The target is an SMI1/KNR4 family protein from Paenibacillus.

Target sequence: MNLVDKKKKAAELVALMKQNEPIWKPGSDQHHLKRRKRKGHLPDDFTLDNYNSLIRNLCTSDEHEAYVYHLQGFDQDYYVFGDGGYWIAIIGENGVMETAFPPDSYSDYLAPEDGYQLLGTIKEVLRYV

Starting minibinder sequence: MKEKIKKLEELLKKGKNFSKDLSSVLEVVEEVLKEIKDKELKEEFKKEVIEIKWDYRPDKDIKKFVKAILALIEKVLKKE

Predicted complex (target, then binder):
Amino acid sequence: MNLVDKKKKAAELVALMKQNEPIWKPGSDQHHLKRRKRKGHLPDDFTLDNYNSLIRNLCTSDEHEAYVYHLQGFDQDYYVFGDGGYWIAIIGENGVMETAFPPDSYSDYLAPEDGYQLLGTIKEVLRYV
Amino acid sequence: MKEKIKKLEELLKKGKNFSKDLSSVLEVVEEVLKEIKDKELKEEFKKEVIEIKWDYRPDKDIKKFVKAILALIEKVLKKE
């Protein structure tokens, strides 16, 4: 996939999240919410609906950032939507959620040398639809 | 498989907290994936590697990632 195709895919995922609840593999949403509570990232009373709403906000706000990541040796690209300094959401190119969490260091996690390629803001990638 | 384990053990000893070491670990993971014969075990290994990759990073400590991957490989060897 070239850069333009990657931006178009990111825009497709944004549109998906504007229109639908996040899609998770069975039980994966509960697993990741539990992990967020265990790590102190979210309050103990945070619901799945709250978590999904947070994720939709991450993936649909015009000022937020979109990245693409290819995990070496694996068969799909992953898209990362972040609020610019705190939380990220990771979605496979197939439209299925992987996780969402606040990295200890947002910029260090999304470093280009680790394979994260900045696509632009959500506003910018939406121009490719 | 024993050669892949030795490569990872060298990275555990000599690994520096840089992105090139991560790429080296993932190259070994790719080679290990090709050697897993049981289809269900291969898919489980892939899923667990991905989960570790998303959690990798609180200290950029490649040695923690390598240790987790070695543990997965040992688990696969016991099952195959």
């Amino acid at each position: 996939m070239n850069l333009v195709d990657k931006k178009k895919k990111a825009a497709e995922l944004v549109a998906l999240m504007k229109q639908n609840e996040p899609i998770w593999k069975p039980g994966s949403d509960q697993h990741h919410l539990k992990r967020r509570k265990r790590k102190g990232h979210l309050p103990d009373d945070f619901t799945l609906d709250n978590y999904n709403s947070l994720i939709r906000n991450l993936c649909t706000s015009d000022e937020h950032e979109a990245y693409v990541y290819h995990l070496q040796g694996f068969d799909q690209d992953y898209y990362v939507f972040g609020d610019g300094g705190y939380w990220i959401a990771i979605i496979g190119e197939n439209g299925v959620m992987e996780t969402a969490f606040p990295p200890d260091s947002y910029s260090d996690y999304l470093a280009p040398e680790d394979g994260y390629q900045l696509l632009g803001t959500i506003k910018e990638v939406l121009r490719y639809v | 498989m024993k050669e892949k384990i030795k490569k990872l053990e060298e990275l555990l000893k000599k690994g520096k907290n840089f992105s090139k070491d991560l790429s080296s670990v993932l190259e070994v993971v790719e080679e290990v994936l090709k050697e897993i014969k049981d289809k269900e075990l291969k898919e489980e290994f892939k899923k667990e590697v991905i989960e570790i990759k998303w959690d990798y990073r609180p200290d950029k400590d490649i040695k923690k990632f390598v240790k987790a991957i070695l543990a997965l490989i040992e688990k696969v060897l016991k099952k195959e």

All structures and binding changes come from a computational model of the interface, not from measurement.

## Step 1: binder positions 26 and 55

Against the starting design, which is the first parent, p.Leu26Thr + p.Asp55Glu loses on predicted affinity. In the parent, binder Leu26 rests against target Leu71 and Gln72, and binder Asp55 forms a salt bridge with target Arg35. The variant cannot be placed reliably, so the cause is unresolved. The parent stays.

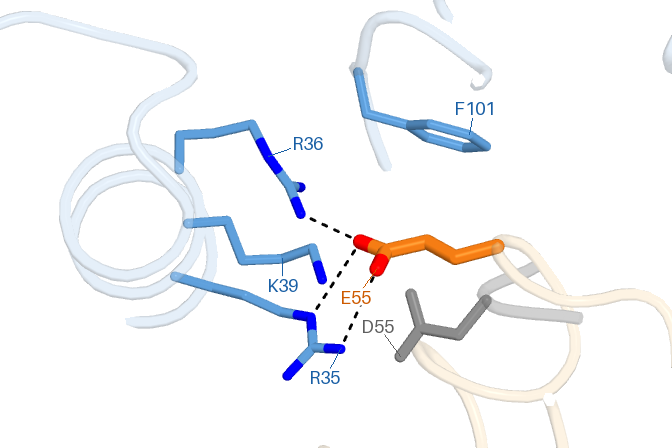
The p.Asp55Glu edit, with the old side chain gray, the new one orange, and target Arg35, Arg36, Lys39 and Phe101 blue. These views use one predicted model apiece and draw its polar contacts as dashes; the description keeps to bonds found in a majority of the models.

## Step 2: binder positions 23 and 51

Modeling suggests that, upon p.Ser23Tyr + p.Glu51Asp, the binder loses affinity. Its Ser23 hydrogen-bonds to target Gln72, and its Glu51 lies near the similarly charged target Glu98. Tyrosine may be too bulky here, but the variant has no dependable structure to show this. Both edits are dropped.

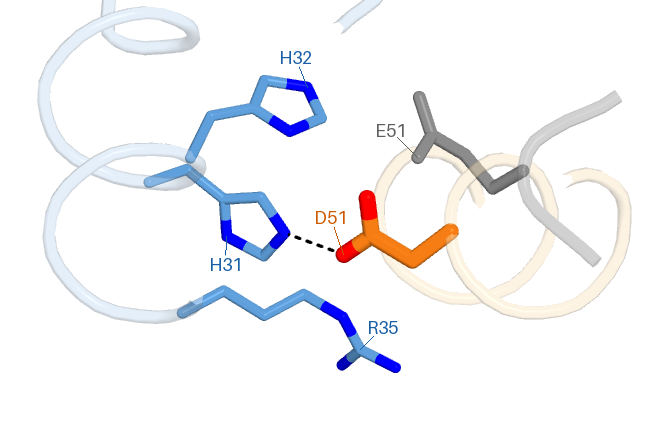
The p.Glu51Asp edit with target His31, His32 and Arg35.

## Step 3: binder positions 46 and 53

Given p.Lys46Asp + p.Lys53Arg, the variant is expected to fall short of the parent in binding, and is discarded. Binder Lys46 lies against target Phe74, while binder Lys53 contacts target Tyr69 and Leu71 and hydrogen-bonds to Tyr116. Lysine's hydrocarbon stem can suit such nonpolar surfaces, but the variant's placement is too uncertain for comparison.

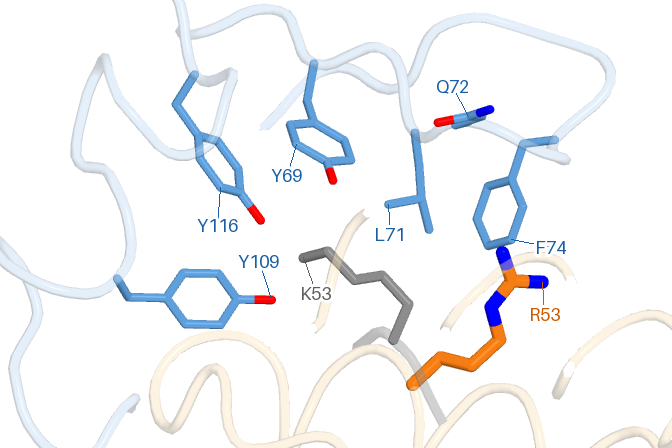
The p.Lys53Arg edit with target Tyr69, Leu71, Phe74 and Tyr116.

## Step 4: binder position 19

Variant p.Ser19Arg shows a computed gain in affinity and becomes the parent. In binder helix 2, Ser19 touches target Glu113 and hydrogen-bonds to its backbone. Arginine still touches Glu113, bonds instead to the target Asp108 backbone, and adds salt bridges to Asp108 and Asp114. Its reach and positive charge probably suit this acidic patch.

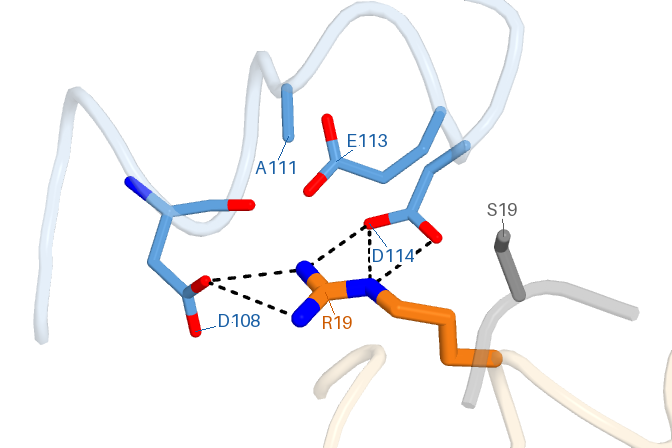
The p.Ser19Arg edit with target Asp108, Glu113 and Asp114.

## Step 5: binder positions 27 and 55

Against the parent, p.Glu27Leu + p.Asp55Glu roughly ties on predicted affinity. Binder residue 27 only grazes target Gln72 in either form. Binder Glu55 keeps the salt bridge to target Arg35 and adds one to Arg36, while binder Arg19 pairs with target Glu113. The added charge pairs bring no evident net benefit, and the parent stays.

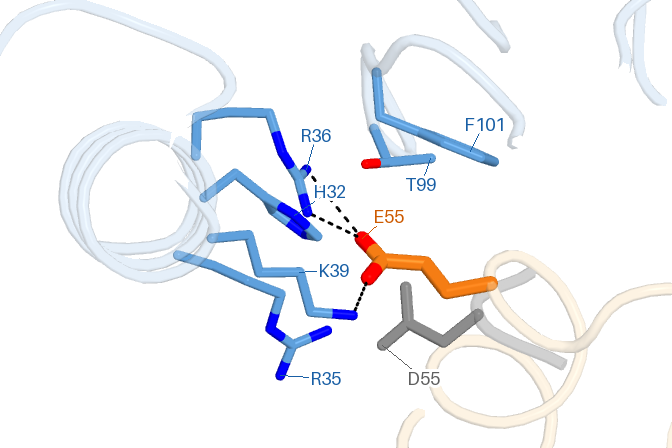
The p.Asp55Glu edit with target His32, Arg35, Arg36 and Lys39.

## Step 6: binder positions 27 and 30

Modeling suggests a large loss of affinity upon p.Glu27Lys + p.Glu30Tyr. Binder Glu30 hydrogen-bonds to target Gln72 and sits against Gly73, whereas tyrosine merely brushes Gly73. Binder Lys27 finds no lasting partner, and binder Ile50 leaves target Leu71. A looser hold around this target loop may be responsible, though neither edit is isolated. Neither is kept.

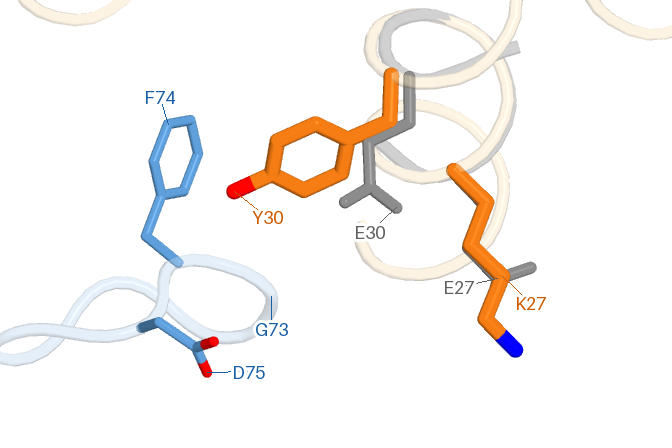
The p.Glu27Lys + p.Glu30Tyr edits with target Gly73, Phe74 and Asp75, the old binder superposed on the new pose.

## Step 7: binder position 50

Given p.Ile50Phe, binding is expected to fall far short of the parent's, and the edit is dropped. Ile50, in binder helix 3, nestles against target Leu71 and Tyr78. The larger, rigid ring may not fit there, although no reliable placement is available to confirm a clash.

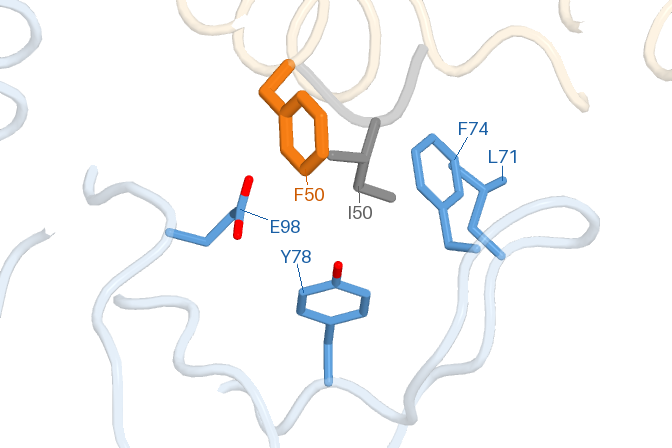
The p.Ile50Phe edit with target Leu71, Phe74, Tyr78 and Glu98.

## Step 8: binder position 19

Variant p.Arg19Gln shows a computed loss in affinity. Neutral glutamine still touches target Glu113 but gives up the salt bridges to Asp108 and Asp114 and the backbone hydrogen bond. This supports a role for positive charge, and binder Arg19 stays.

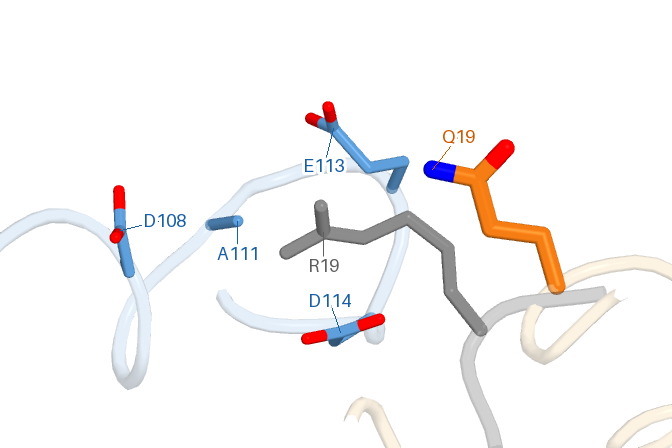
The p.Arg19Gln edit with target Asp108, Glu113 and Asp114.

## Step 9: binder positions 30 and 57

Against the parent, p.Glu30Thr + p.Arg57Phe loses on predicted affinity. Binder Thr30 lacks glutamate's hydrogen bond to target Gln72 and hardly reaches Gly73. Binder Phe57 trades arginine's salt bridge with target Asp104 for marginal contact with Tyr69 and Tyr109. Binder Glu51, Lys53 and Trp54 also lose hydrogen bonds, which new contacts from its Asp55 and Pro58 apparently do not offset. The parent stays.

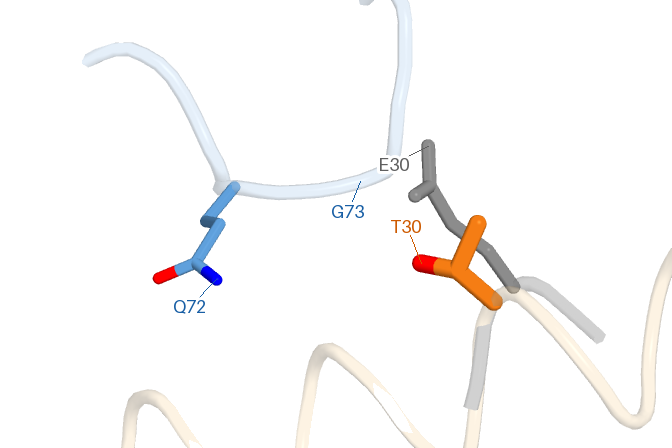
The p.Glu30Thr edit with target Gln72 and Gly73.

## Step 10: binder positions 29 and 58

Modeling suggests that, upon p.Val29Ala + p.Pro58Glu, the binder gains affinity, and both edits are carried forward. Where binder Pro58 only skims the target, Glu58 forms salt bridges with target Arg35, Arg36 and Lys39 and leans on Phe101. The binder shifts: its Ala29 now grazes target Phe74, its Leu33 meets that ring, and its Arg57 hydrogen-bonds to the target Tyr109 backbone. Some contacts lapse, including binder Ile50 with target Tyr78. Charge matching plausibly helps, but the edits' contributions cannot be separated.

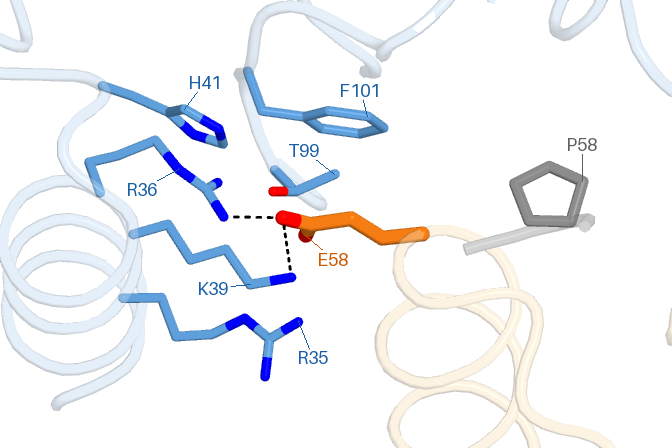
The p.Pro58Glu edit with target Arg35, Arg36, Lys39 and Phe101, the old binder superposed on the new pose.

## Step 11: binder position 54

Given p.Trp54Phe, the variant is expected to bind less well than the parent. Both rings contact target Tyr69, Tyr78, Ile90 and Glu98, but the smaller one probably fills this largely nonpolar site less completely. Binder Lys53 also loses contact with target Leu71 while gaining a hydrogen bond to Tyr116. Tryptophan stays.

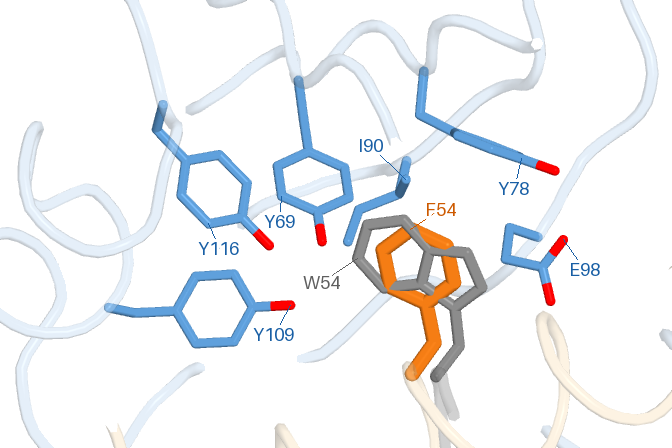
The p.Trp54Phe edit with target Tyr69, Tyr78, Ile90 and Glu98.

## Step 12: binder positions 30 and 54

Variant p.Glu30Gly + p.Trp54Phe shows a computed loss in affinity and is set aside. Binder Gly30 gives up contact with target Gly73, while binder Phe54 keeps tryptophan's partners. Glycine can destabilize a helix, but the ring change alone may explain the result.

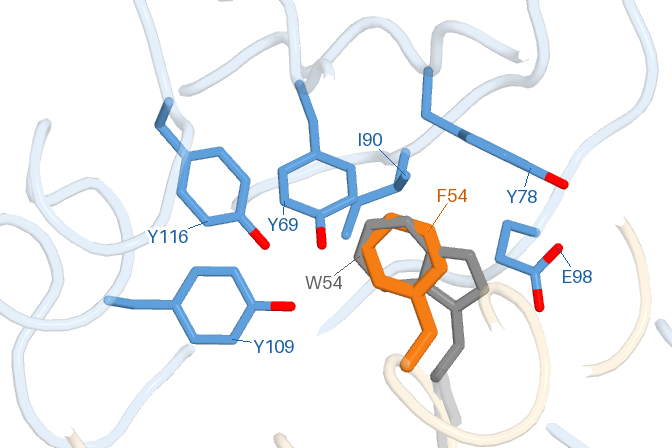
The p.Trp54Phe edit with target Tyr69, Tyr78, Ile90 and Tyr116.

## Step 13: binder position 57

Against the parent, p.Arg57Met loses on predicted affinity. Binder Arg57 lies along target Tyr109, hydrogen-bonds to its backbone and forms a salt bridge with Asp114. Methionine retains only faint contact with Tyr109, suggesting that the charged tip matters. Arginine stays.

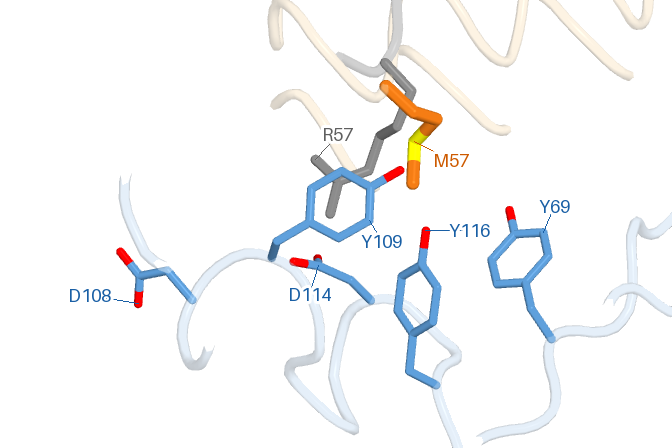
The p.Arg57Met edit with target Asp108, Tyr109 and Asp114.

## Step 14: binder positions 51 and 54

Modeling suggests that, upon p.Glu51Ala + p.Trp54Phe, the binder loses affinity. Alanine removes a salt bridge to target Lys25, and phenylalanine again keeps tryptophan's partners. Because the ring change is unfavorable alone, the bridge's value remains unclear. Neither edit is kept.

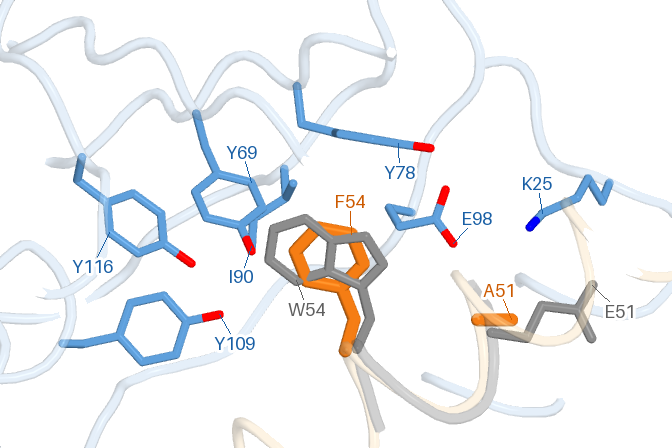
The p.Glu51Ala + p.Trp54Phe edits with target Lys25, Tyr69, Tyr78, Ile90 and Glu98.

## Step 15: binder positions 26 and 54

Given p.Leu26Glu + p.Trp54Phe, binding is expected to fall far below the parent's. Binder Leu26 lightly touches target Leu71 and Phe74, whereas glutamate makes no stable contact. Binder Phe54 occupies the usual site, but binder Lys53 stops packing against target Tyr69. The loss exceeds that from p.Trp54Phe alone, suggesting that a charge is poorly tolerated beside this nonpolar patch. The parent stays.

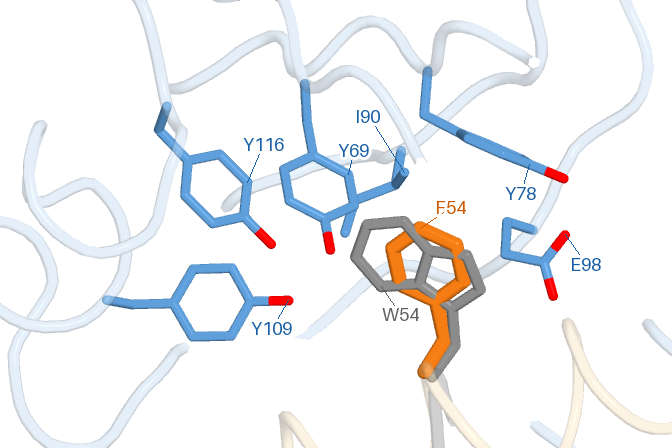
The p.Trp54Phe edit with target Tyr69, Tyr78, Ile90 and Tyr109.

## Step 16: binder positions 27 and 47

Variant p.Glu27Ile + p.Lys47Asp shows a computed gain in affinity and is adopted. Neither original residue steadily engages the target, nor does binder Ile27. Binder Asp47 forms a salt bridge with target Lys25, and binder Leu26 and Ala29 settle against target Phe74. Both the charge pair and the closer packing may contribute, but neither edit is tested alone.

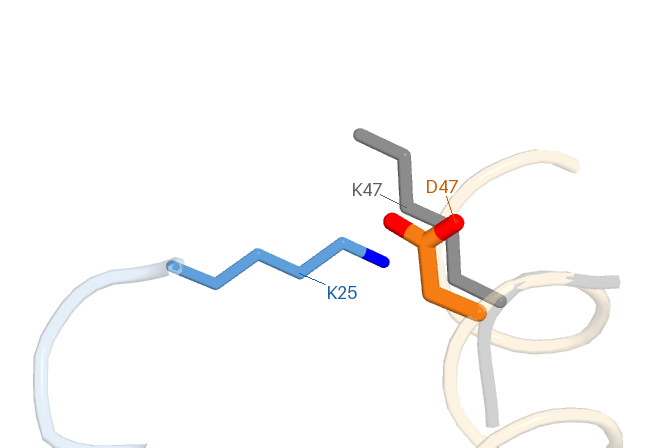
The p.Lys47Asp edit with target Lys25.

## Final design

The best design carries p.Ser19Arg + p.Glu27Ile + p.Val29Ala + p.Lys47Asp + p.Pro58Glu. It is predicted to bind far better than the start, through a confidently modeled interface.

Final sequence: MKEKIKKLEELLKKGKNFRKDLSSVLIVAEEVLKEIKDKELKEEFKDEVIEIKWDYREDKDIKKFVKAILALIEKVLKKE

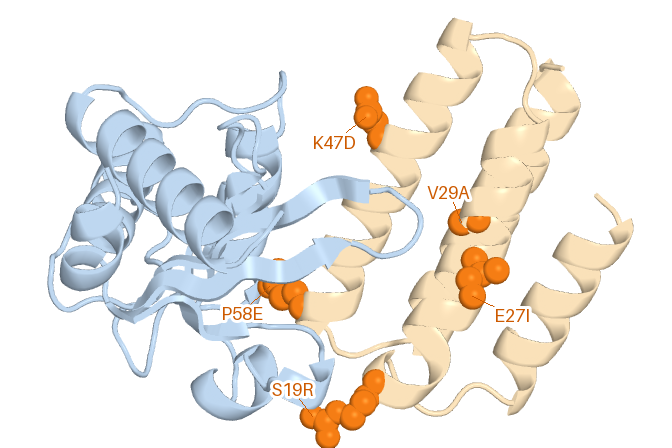
The final complex, with the target pale blue, the binder pale orange and side chains that differ from the start as orange spheres.

## What the predictions favor

The predictions favor a snug nonpolar center. Binder Trp54 occupies the site formed by target Tyr69, Tyr78, Ile90 and Glu98, and binder Ile50 and Lys53 cover target Leu71. Binder Leu26, Ala29, Leu33, Lys46 and Val49 surround target Phe74, with binder Glu30 against target Gly73.

Around this center they favor complementary charges. Arginines at binder positions 19 and 57 face the acidic target region of Asp108 and Asp114. Acidic residues at binder positions 55, 58 and 59 face the basic target patch of Arg35, Arg36 and Lys39, and binder Asp47 meets target Lys25. Extra salt bridges do not always improve predicted binding, however.

Single edits argue against phenylalanine at binder position 50 or 54 and against neutral replacements for either arginine. Paired edits argue, less conclusively, against a polar or acidic residue at binder position 26 and against replacing its Glu30.